The binder covered a patch of bacterial ribosomal protein bL21 made mostly of strands, where arginines lay among leucine and valine side chains, with a few loop residues nearby. It was an antibody Fv, and its residues are labelled heavy or light and numbered sequentially along each chain.

Target: MYAVAEIAGMQTQVSEGLRLRVPLLKGEAGAKVQFDKVLAIVDGADIRYGTPLLEGVSVEATIVLHGKGRKVICFKKKRRKGFVLKKGHRQNYTVLSVDKISA

Starting binder: VH: QVQLVQSGGEVKKPGASVKVSCKASGYTFTDFPISWVRQAPGQGLEWMGWIYALKDETNYEQKFQGRVTMTTDTSTGTAYMELRSLTSDDTAVYYCARNAPFIEDPDKPGDLEVWGQGTTVTVSS VL: DIQLTQSPDSLAVSLGERATINCKSSQSLFNRKTDFNDLAWYQQKPGQPPKLLIYWASTRESGVPDRFSGSGSGTDFTLTISSLQAEDVAVYYCQQYYTDPSTFGGGTKVDIK

Predicted complex (target, then binder):
Amino acid sequence: MYAVAEIAGMQTQVSEGLRLRVPLLKGEAGAKVQFDKVLAIVDGADIRYGTPLLEGVSVEATIVLHGKGRKVICFKKKRRKGFVLKKGHRQNYTVLSVDKISA
Amino acid sequence: QVQLVQSGGEVKKPGASVKVSCKASGYTFTDFPISWVRQAPGQGLEWMGWIYALKDETNYEQKFQGRVTMTTDTSTGTAYMELRSLTSDDTAVYYCARNAPFIEDPDKPGDLEVWGQGTTVTVSS
Amino acid sequence: DIQLTQSPDSLAVSLGERATINCKSSQSLFNRKTDFNDLAWYQQKPGQPPKLLIYWASTRESGVPDRFSGSGSGTDFTLTISSLQAEDVAVYYCQQYYTDPSTFGGGTKVDIK
């Protein structure tokens, strides 16, 4: 069974007991977090869709850690005075451990 | 609460077989692999293999290939490990443990998050 | 197969002092798919099953006291107990789950001096 929940503005597939990487969230490692914006629950062949959100459904998780993703080189050209600028970018993330999906 | 409860200890003669059960509760049984690990008296931990009911897959350590069979009963949430042709070298505590796969590498079992209490198997003449 | 070599085999540490346990892998445990090292540490007290302390080399499992920390990458890993308590008397094992067959280190017995 898994749920599709909105986490940090992104639709994310989550399952009870699994660990996953999501966009950076506020909170300390060990903190409990709850997500009420659940779009769907998928349990084998049984699919519950929200219109647009399922009522009475939430995802409870614990923050495991925060980290920085791999450095992504964004090639950006600024042609003033004849120079080229390379800019590195990292996407910060949070690892969650999903404790419970309350349906 | 996630819990693994194993069957009781057994005494066997050389050449016999043993089948240890591992009853899972508190989670969706088919979503996680179960590993089997044994520990001979005074010795370290030895991985035997895993079973993943969702994918109908097993993977055994080569040492046990041909002697071990791991199965599940998904209706009861129970994993089984059967070891055949026992010798005195098979005297050990046998543990089941739930793997913790990471969703970014879902086919890989992962670390062993939850352990059963262990089942002592003694092989003696 | 990946071999894990733990050192020392045993150590005695005074209460409140630091205990340091090393685990060396015969090959890198860095998982390029996840950017984590696939190494775990377990504590086993007499008559009990192992208990997970650390996974991904440095991530504490929920409920594990802050005095336990893991470090290292690639082939060299360390478990540190910053202030040994009486309840920390146990055997400690590292485990790689990078590739099957999964393997364990030989264990390190920690006692109070």

At the start, heavy CDR-H3 lay along the target strand running from L18 to R21. Light CDR-L1 reached target R21 and R70, while light CDR-L2 met target R19, L65 and V95. All structures and binding changes described here were computed predictions, not laboratory measurements.

## Trial 1: heavy D31G + light D35G

Relative to the starting design, heavy D31G + light D35G was predicted to bind worse. Heavy D31 in CDR-H1 had only grazed target M1, whereas light D35 in CDR-L1 had rested against target R70 and formed a salt bridge with it. The variant could not be placed reliably on the target. Glycine cannot keep that charge pair, a plausible cause, although the two substitutions were not separated.

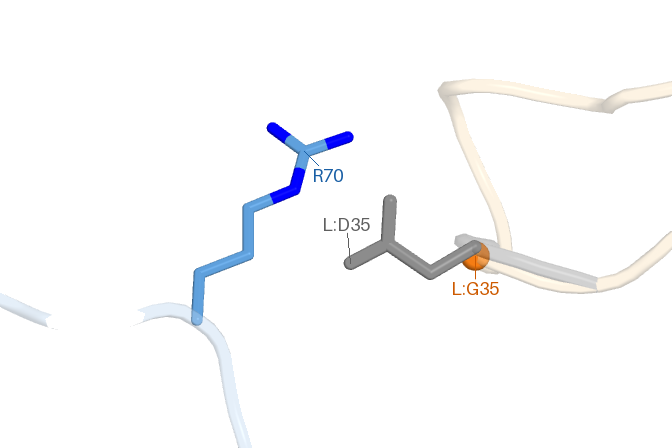
Light D35G is overlaid on the earlier pose beside target R70, with the old side chain gray, the new residue orange and the target blue. These views use one predicted model apiece and draw its polar contacts as dashes; only those that persist from model to model count as bonds in the text.

## Trial 2: heavy F32N

In the predictions, the heavy F32N variant performed worse than the starting design. The CDR-H1 phenylalanine had lain against target G17 and L18. No dependable pose emerged for the variant, but a small, polar asparagine probably made a poor replacement for a ring beside leucine.

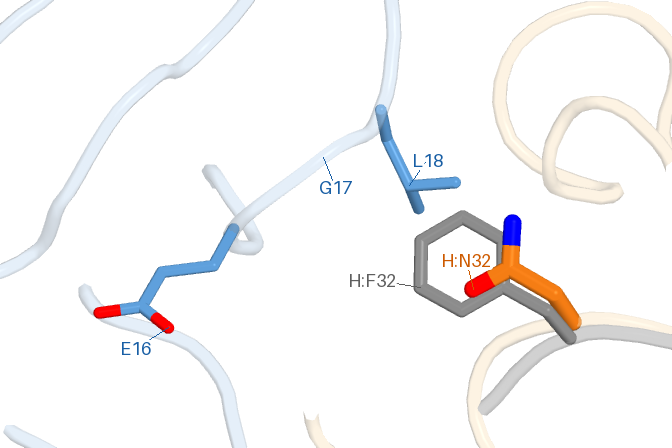
Heavy F32N is overlaid on the earlier pose near target E16, G17 and L18.

## Trial 3: light Y55D

Applied to the starting design, light Y55D disfavored predicted binding. This framework tyrosine had packed against target R19, and the variant's own contacts were uncertain. An acid near arginine can look attractive, but aromatic rings also suit arginine's flat, charged end, and the ring may have offered more than a short carboxylate could.

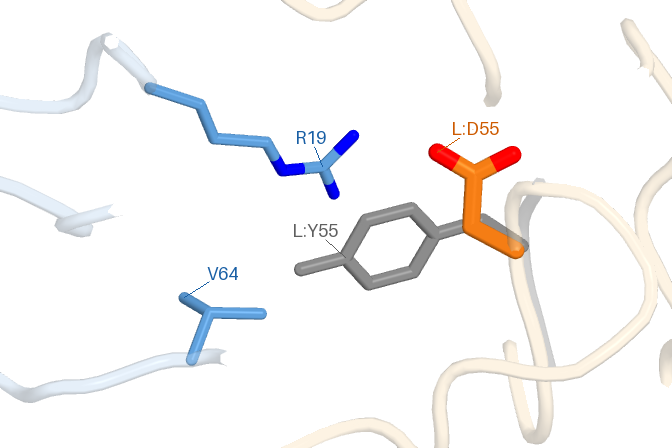
Light Y55D is overlaid on the earlier pose near target R19 and V64.

## Trial 4: light T34Y

The binder bearing light T34Y was expected to engage the target less tightly than the starting design. Light T34 in CDR-L1 had made a backbone hydrogen bond to target R21. The bulkier tyrosine may have disturbed the loop's fit, though there was no trustworthy pose to confirm this.

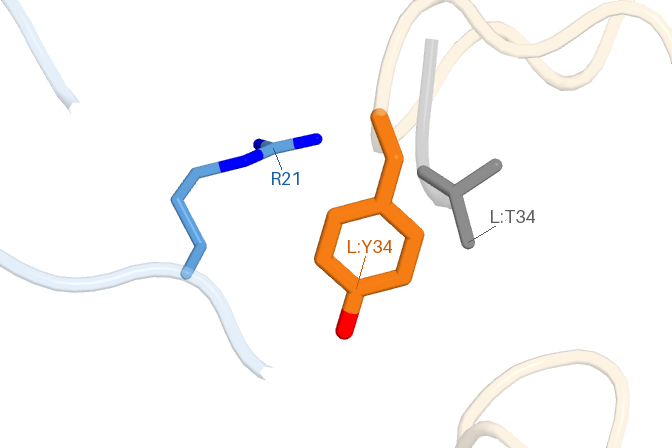
Light T34Y is overlaid on the earlier pose beside target R21.

## Trial 5: heavy D31T + heavy E104Y

Heavy D31T + heavy E104Y was predicted to be detrimental to binding. Heavy D31 had been marginal at the interface, but heavy E104 in CDR-H3 had both packed against target R21 and paired with its charge. The variant's placement was unresolved. Losing the salt bridge seemed the likelier cause, without excluding an effect of the threonine.

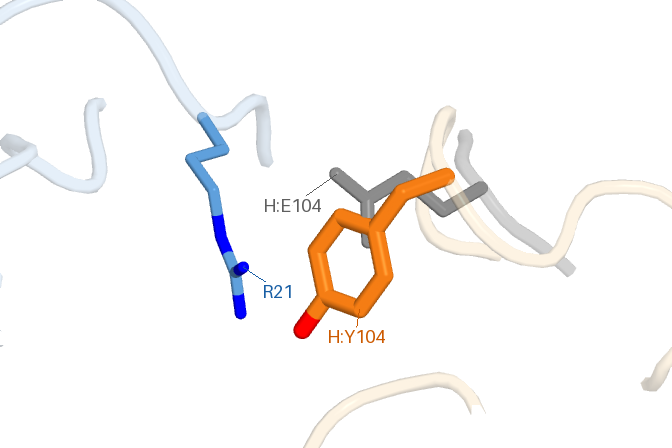
Heavy E104Y is shown with target R21.

## Trial 6: heavy D111S + light Y55M

Heavy D111S + light Y55M was computed to be affinity-reducing, so the starting design remained the best design so far. Both original residues had met target R19, heavy D111 in CDR-H3 through a salt bridge and light Y55 through packing. No reliable arrangement was found, but removing a charge and a ring together probably left that arginine poorly held.

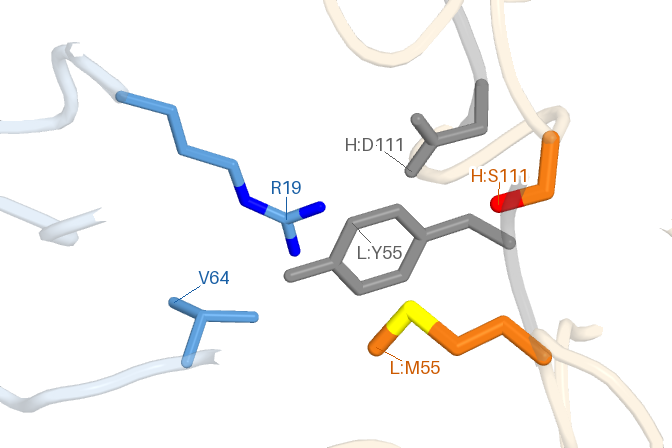
Light Y55M and heavy D111S are shown with target R19 and V64.

## Trial 7: heavy D31N

Relative to the starting design, heavy D31N was predicted to bind better, and it was carried forward. Aspartate had brushed target M1, and the similarly sized but neutral asparagine brushed both M1 and S15. Elsewhere, heavy P101 lost its packing against target L18. These contacts did not explain the gain.

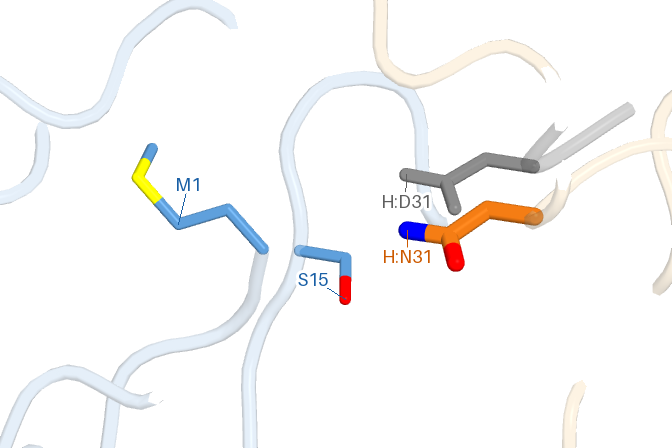
Heavy D31N is shown with target M1 and S15.

## Trial 8: heavy I103K + heavy D111E

As modelled, the heavy I103K + heavy D111E variant performed better than the best design so far, and both CDR-H3 substitutions were kept. In the preceding design, heavy I103 had simply packed against target L18. Lysine lay against both L18 and L20 and restored a backbone-to-backbone hydrogen bond with target R19 seen at the start. Its long hydrocarbon stem can suit leucines despite its charged tip. Heavy E111 kept the salt bridge to target R19 with a longer side chain. Neither substitution could be credited alone.

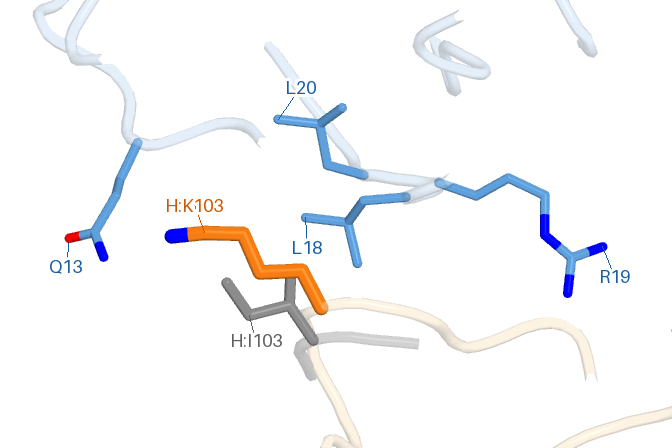
Heavy I103K is shown with target Q13, L18, R19 and L20.

## Trial 9: heavy F102L + light R32I

Applied to the best design so far, heavy F102L + light R32I strongly disfavored predicted binding. Heavy F102 had packed against target R19 and L20. Leucine made no lasting contact, and neighbouring heavy K103 lost its backbone bond to target R19, suggesting that the ring helped seat CDR-H3. In CDR-L1, light R32's backbone hydrogen bond to target R70 gave way to a faint touch, which may also have contributed.

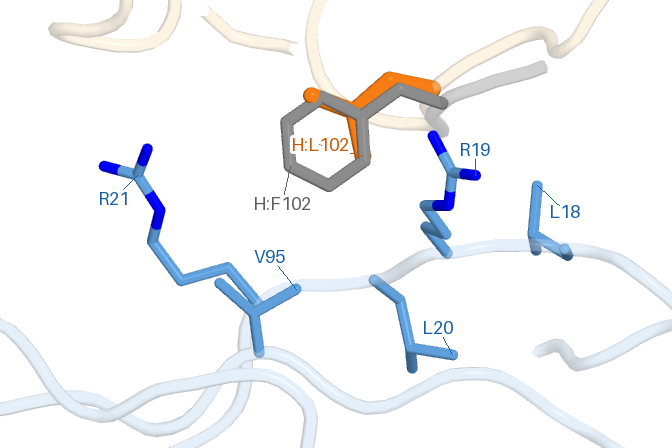
Heavy F102L is shown with target L18, R19, L20, R21 and V95.

## Trial 10: heavy F102A + light F36W

The binder bearing heavy F102A + light F36W was expected to engage the target far less tightly than the best design so far. Alanine removed the ring that had covered target R19 and L20, while tryptophan enlarged a CDR-L1 side chain already resting on target L65 and V95. A gap at one site or crowding at the other could have been responsible, but the pose was too uncertain to tell.

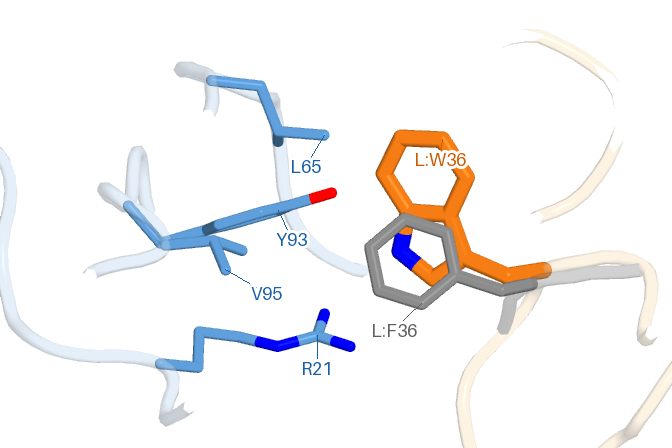
Light F36W is overlaid on the earlier pose near target R21, L65, Y93 and V95.

## Trial 11: light Y55I + light W56I

Light Y55I + light W56I was predicted to be highly detrimental to binding. Both aromatic residues had packed against target R19, and light W56 in CDR-L2 had also covered target L65 and V95. The variant found no convincing placement. Isoleucine is hydrophobic but branched, so the result suggested a need for broad, flat side chains here.

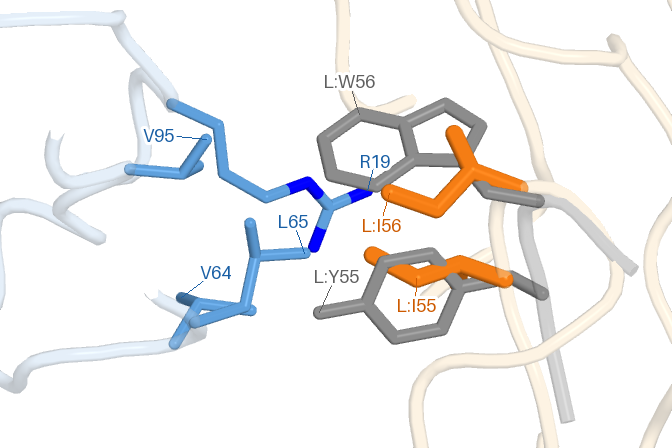
Light Y55I and light W56I are shown with target R19, V64, L65 and V95.

## Trial 12: heavy F102L + light T34S

Heavy F102L + light T34S was computed to be strongly affinity-reducing against the best design so far. Light S34 preserved the backbone hydrogen bond to target R21. Heavy L102 again failed to keep the phenylalanine's contacts, and heavy K103 lost both its backbone bond to target R19 and its packing against L20. The recurrence pointed toward the missing ring, although heavy F102L was never tried alone.

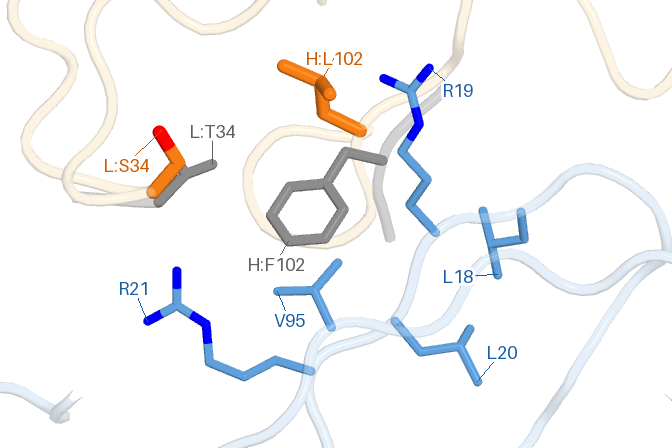
Heavy F102L and light T34S are shown with target L18, R19, L20, R21 and V95.

## Trial 13: heavy P101V + heavy G110Q

Relative to the best design so far, heavy P101V + heavy G110Q was predicted to bind far better, and both CDR-H3 substitutions were carried forward. Proline had only skimmed target L18 and R19, whereas valine packed against L18 and made a backbone-to-backbone hydrogen bond with R19. Unlike proline, valine has a backbone NH and favors extended strands, which may have helped the loop pair with the target. Heavy Q110 lightly touched target R19 where glycine had made no steady contact, and its share of the gain remained unknown.

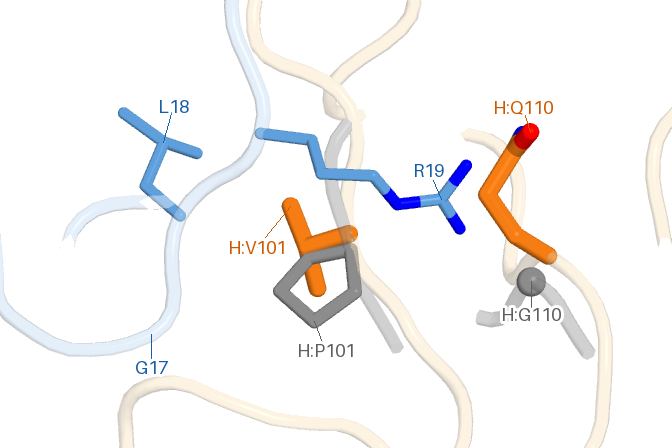
Heavy P101V and heavy G110Q are shown with target G17, L18 and R19.

## Trial 14: light T59V

In the predictions, the light T59V variant performed about on par with the best design so far, and it was not kept. Threonine and the similarly shaped valine both just grazed target V64 and L65, so the hydroxyl at this CDR-L2 position probably mattered little.

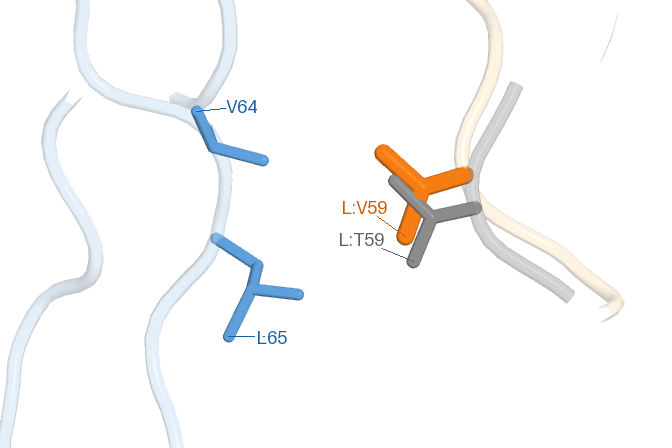
Light T59V is shown with target V64 and L65.

## The resulting design

The best design overall carried heavy D31N + P101V + I103K + G110Q + D111E and an unchanged light chain. It had a confidently modelled interface and was predicted to bind far better than the start.

Final binder: VH: QVQLVQSGGEVKKPGASVKVSCKASGYTFTNFPISWVRQAPGQGLEWMGWIYALKDETNYEQKFQGRVTMTTDTSTGTAYMELRSLTSDDTAVYYCARNAVFKEDPDKPQELEVWGQGTTVTVSS VL: DIQLTQSPDSLAVSLGERATINCKSSQSLFNRKTDFNDLAWYQQKPGQPPKLLIYWASTRESGVPDRFSGSGSGTDFTLTISSLQAEDVAVYYCQQYYTDPSTFGGGTKVDIK

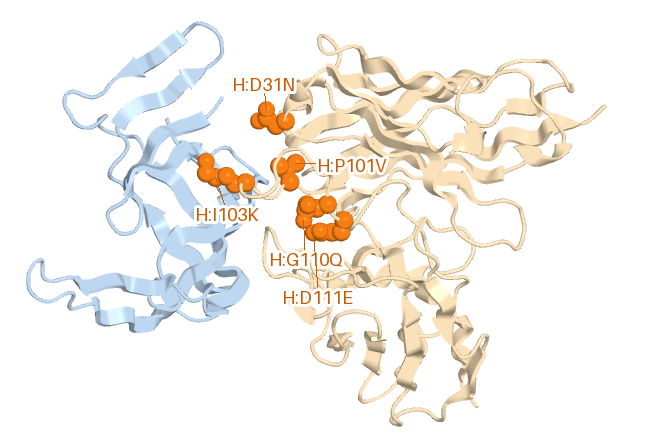
The whole final complex is shown with the target pale blue, the binder pale orange and the side chains that differ from the start as orange spheres.

The predictions favored a binder built around target R19. Heavy V101 and K103 bonded to its backbone while packing against the neighbouring leucines, and heavy K103 also reached the backbone of target Q13. Heavy E111 paired with the charge of target R19, and aromatic side chains at heavy 102, light 55 and light 56 packed around it. Further out, the favored design kept acids at heavy 104 and light 35 for target R21 and R70, phenylalanines at heavy 32 and light 36, and asparagine at heavy 31.

The predictions argued against replacing the interface rings with smaller side chains, removing the acids that paired with arginines, or placing a bulky residue at light 34. Where substitutions came only in pairs, the preference at each single position remained an inference.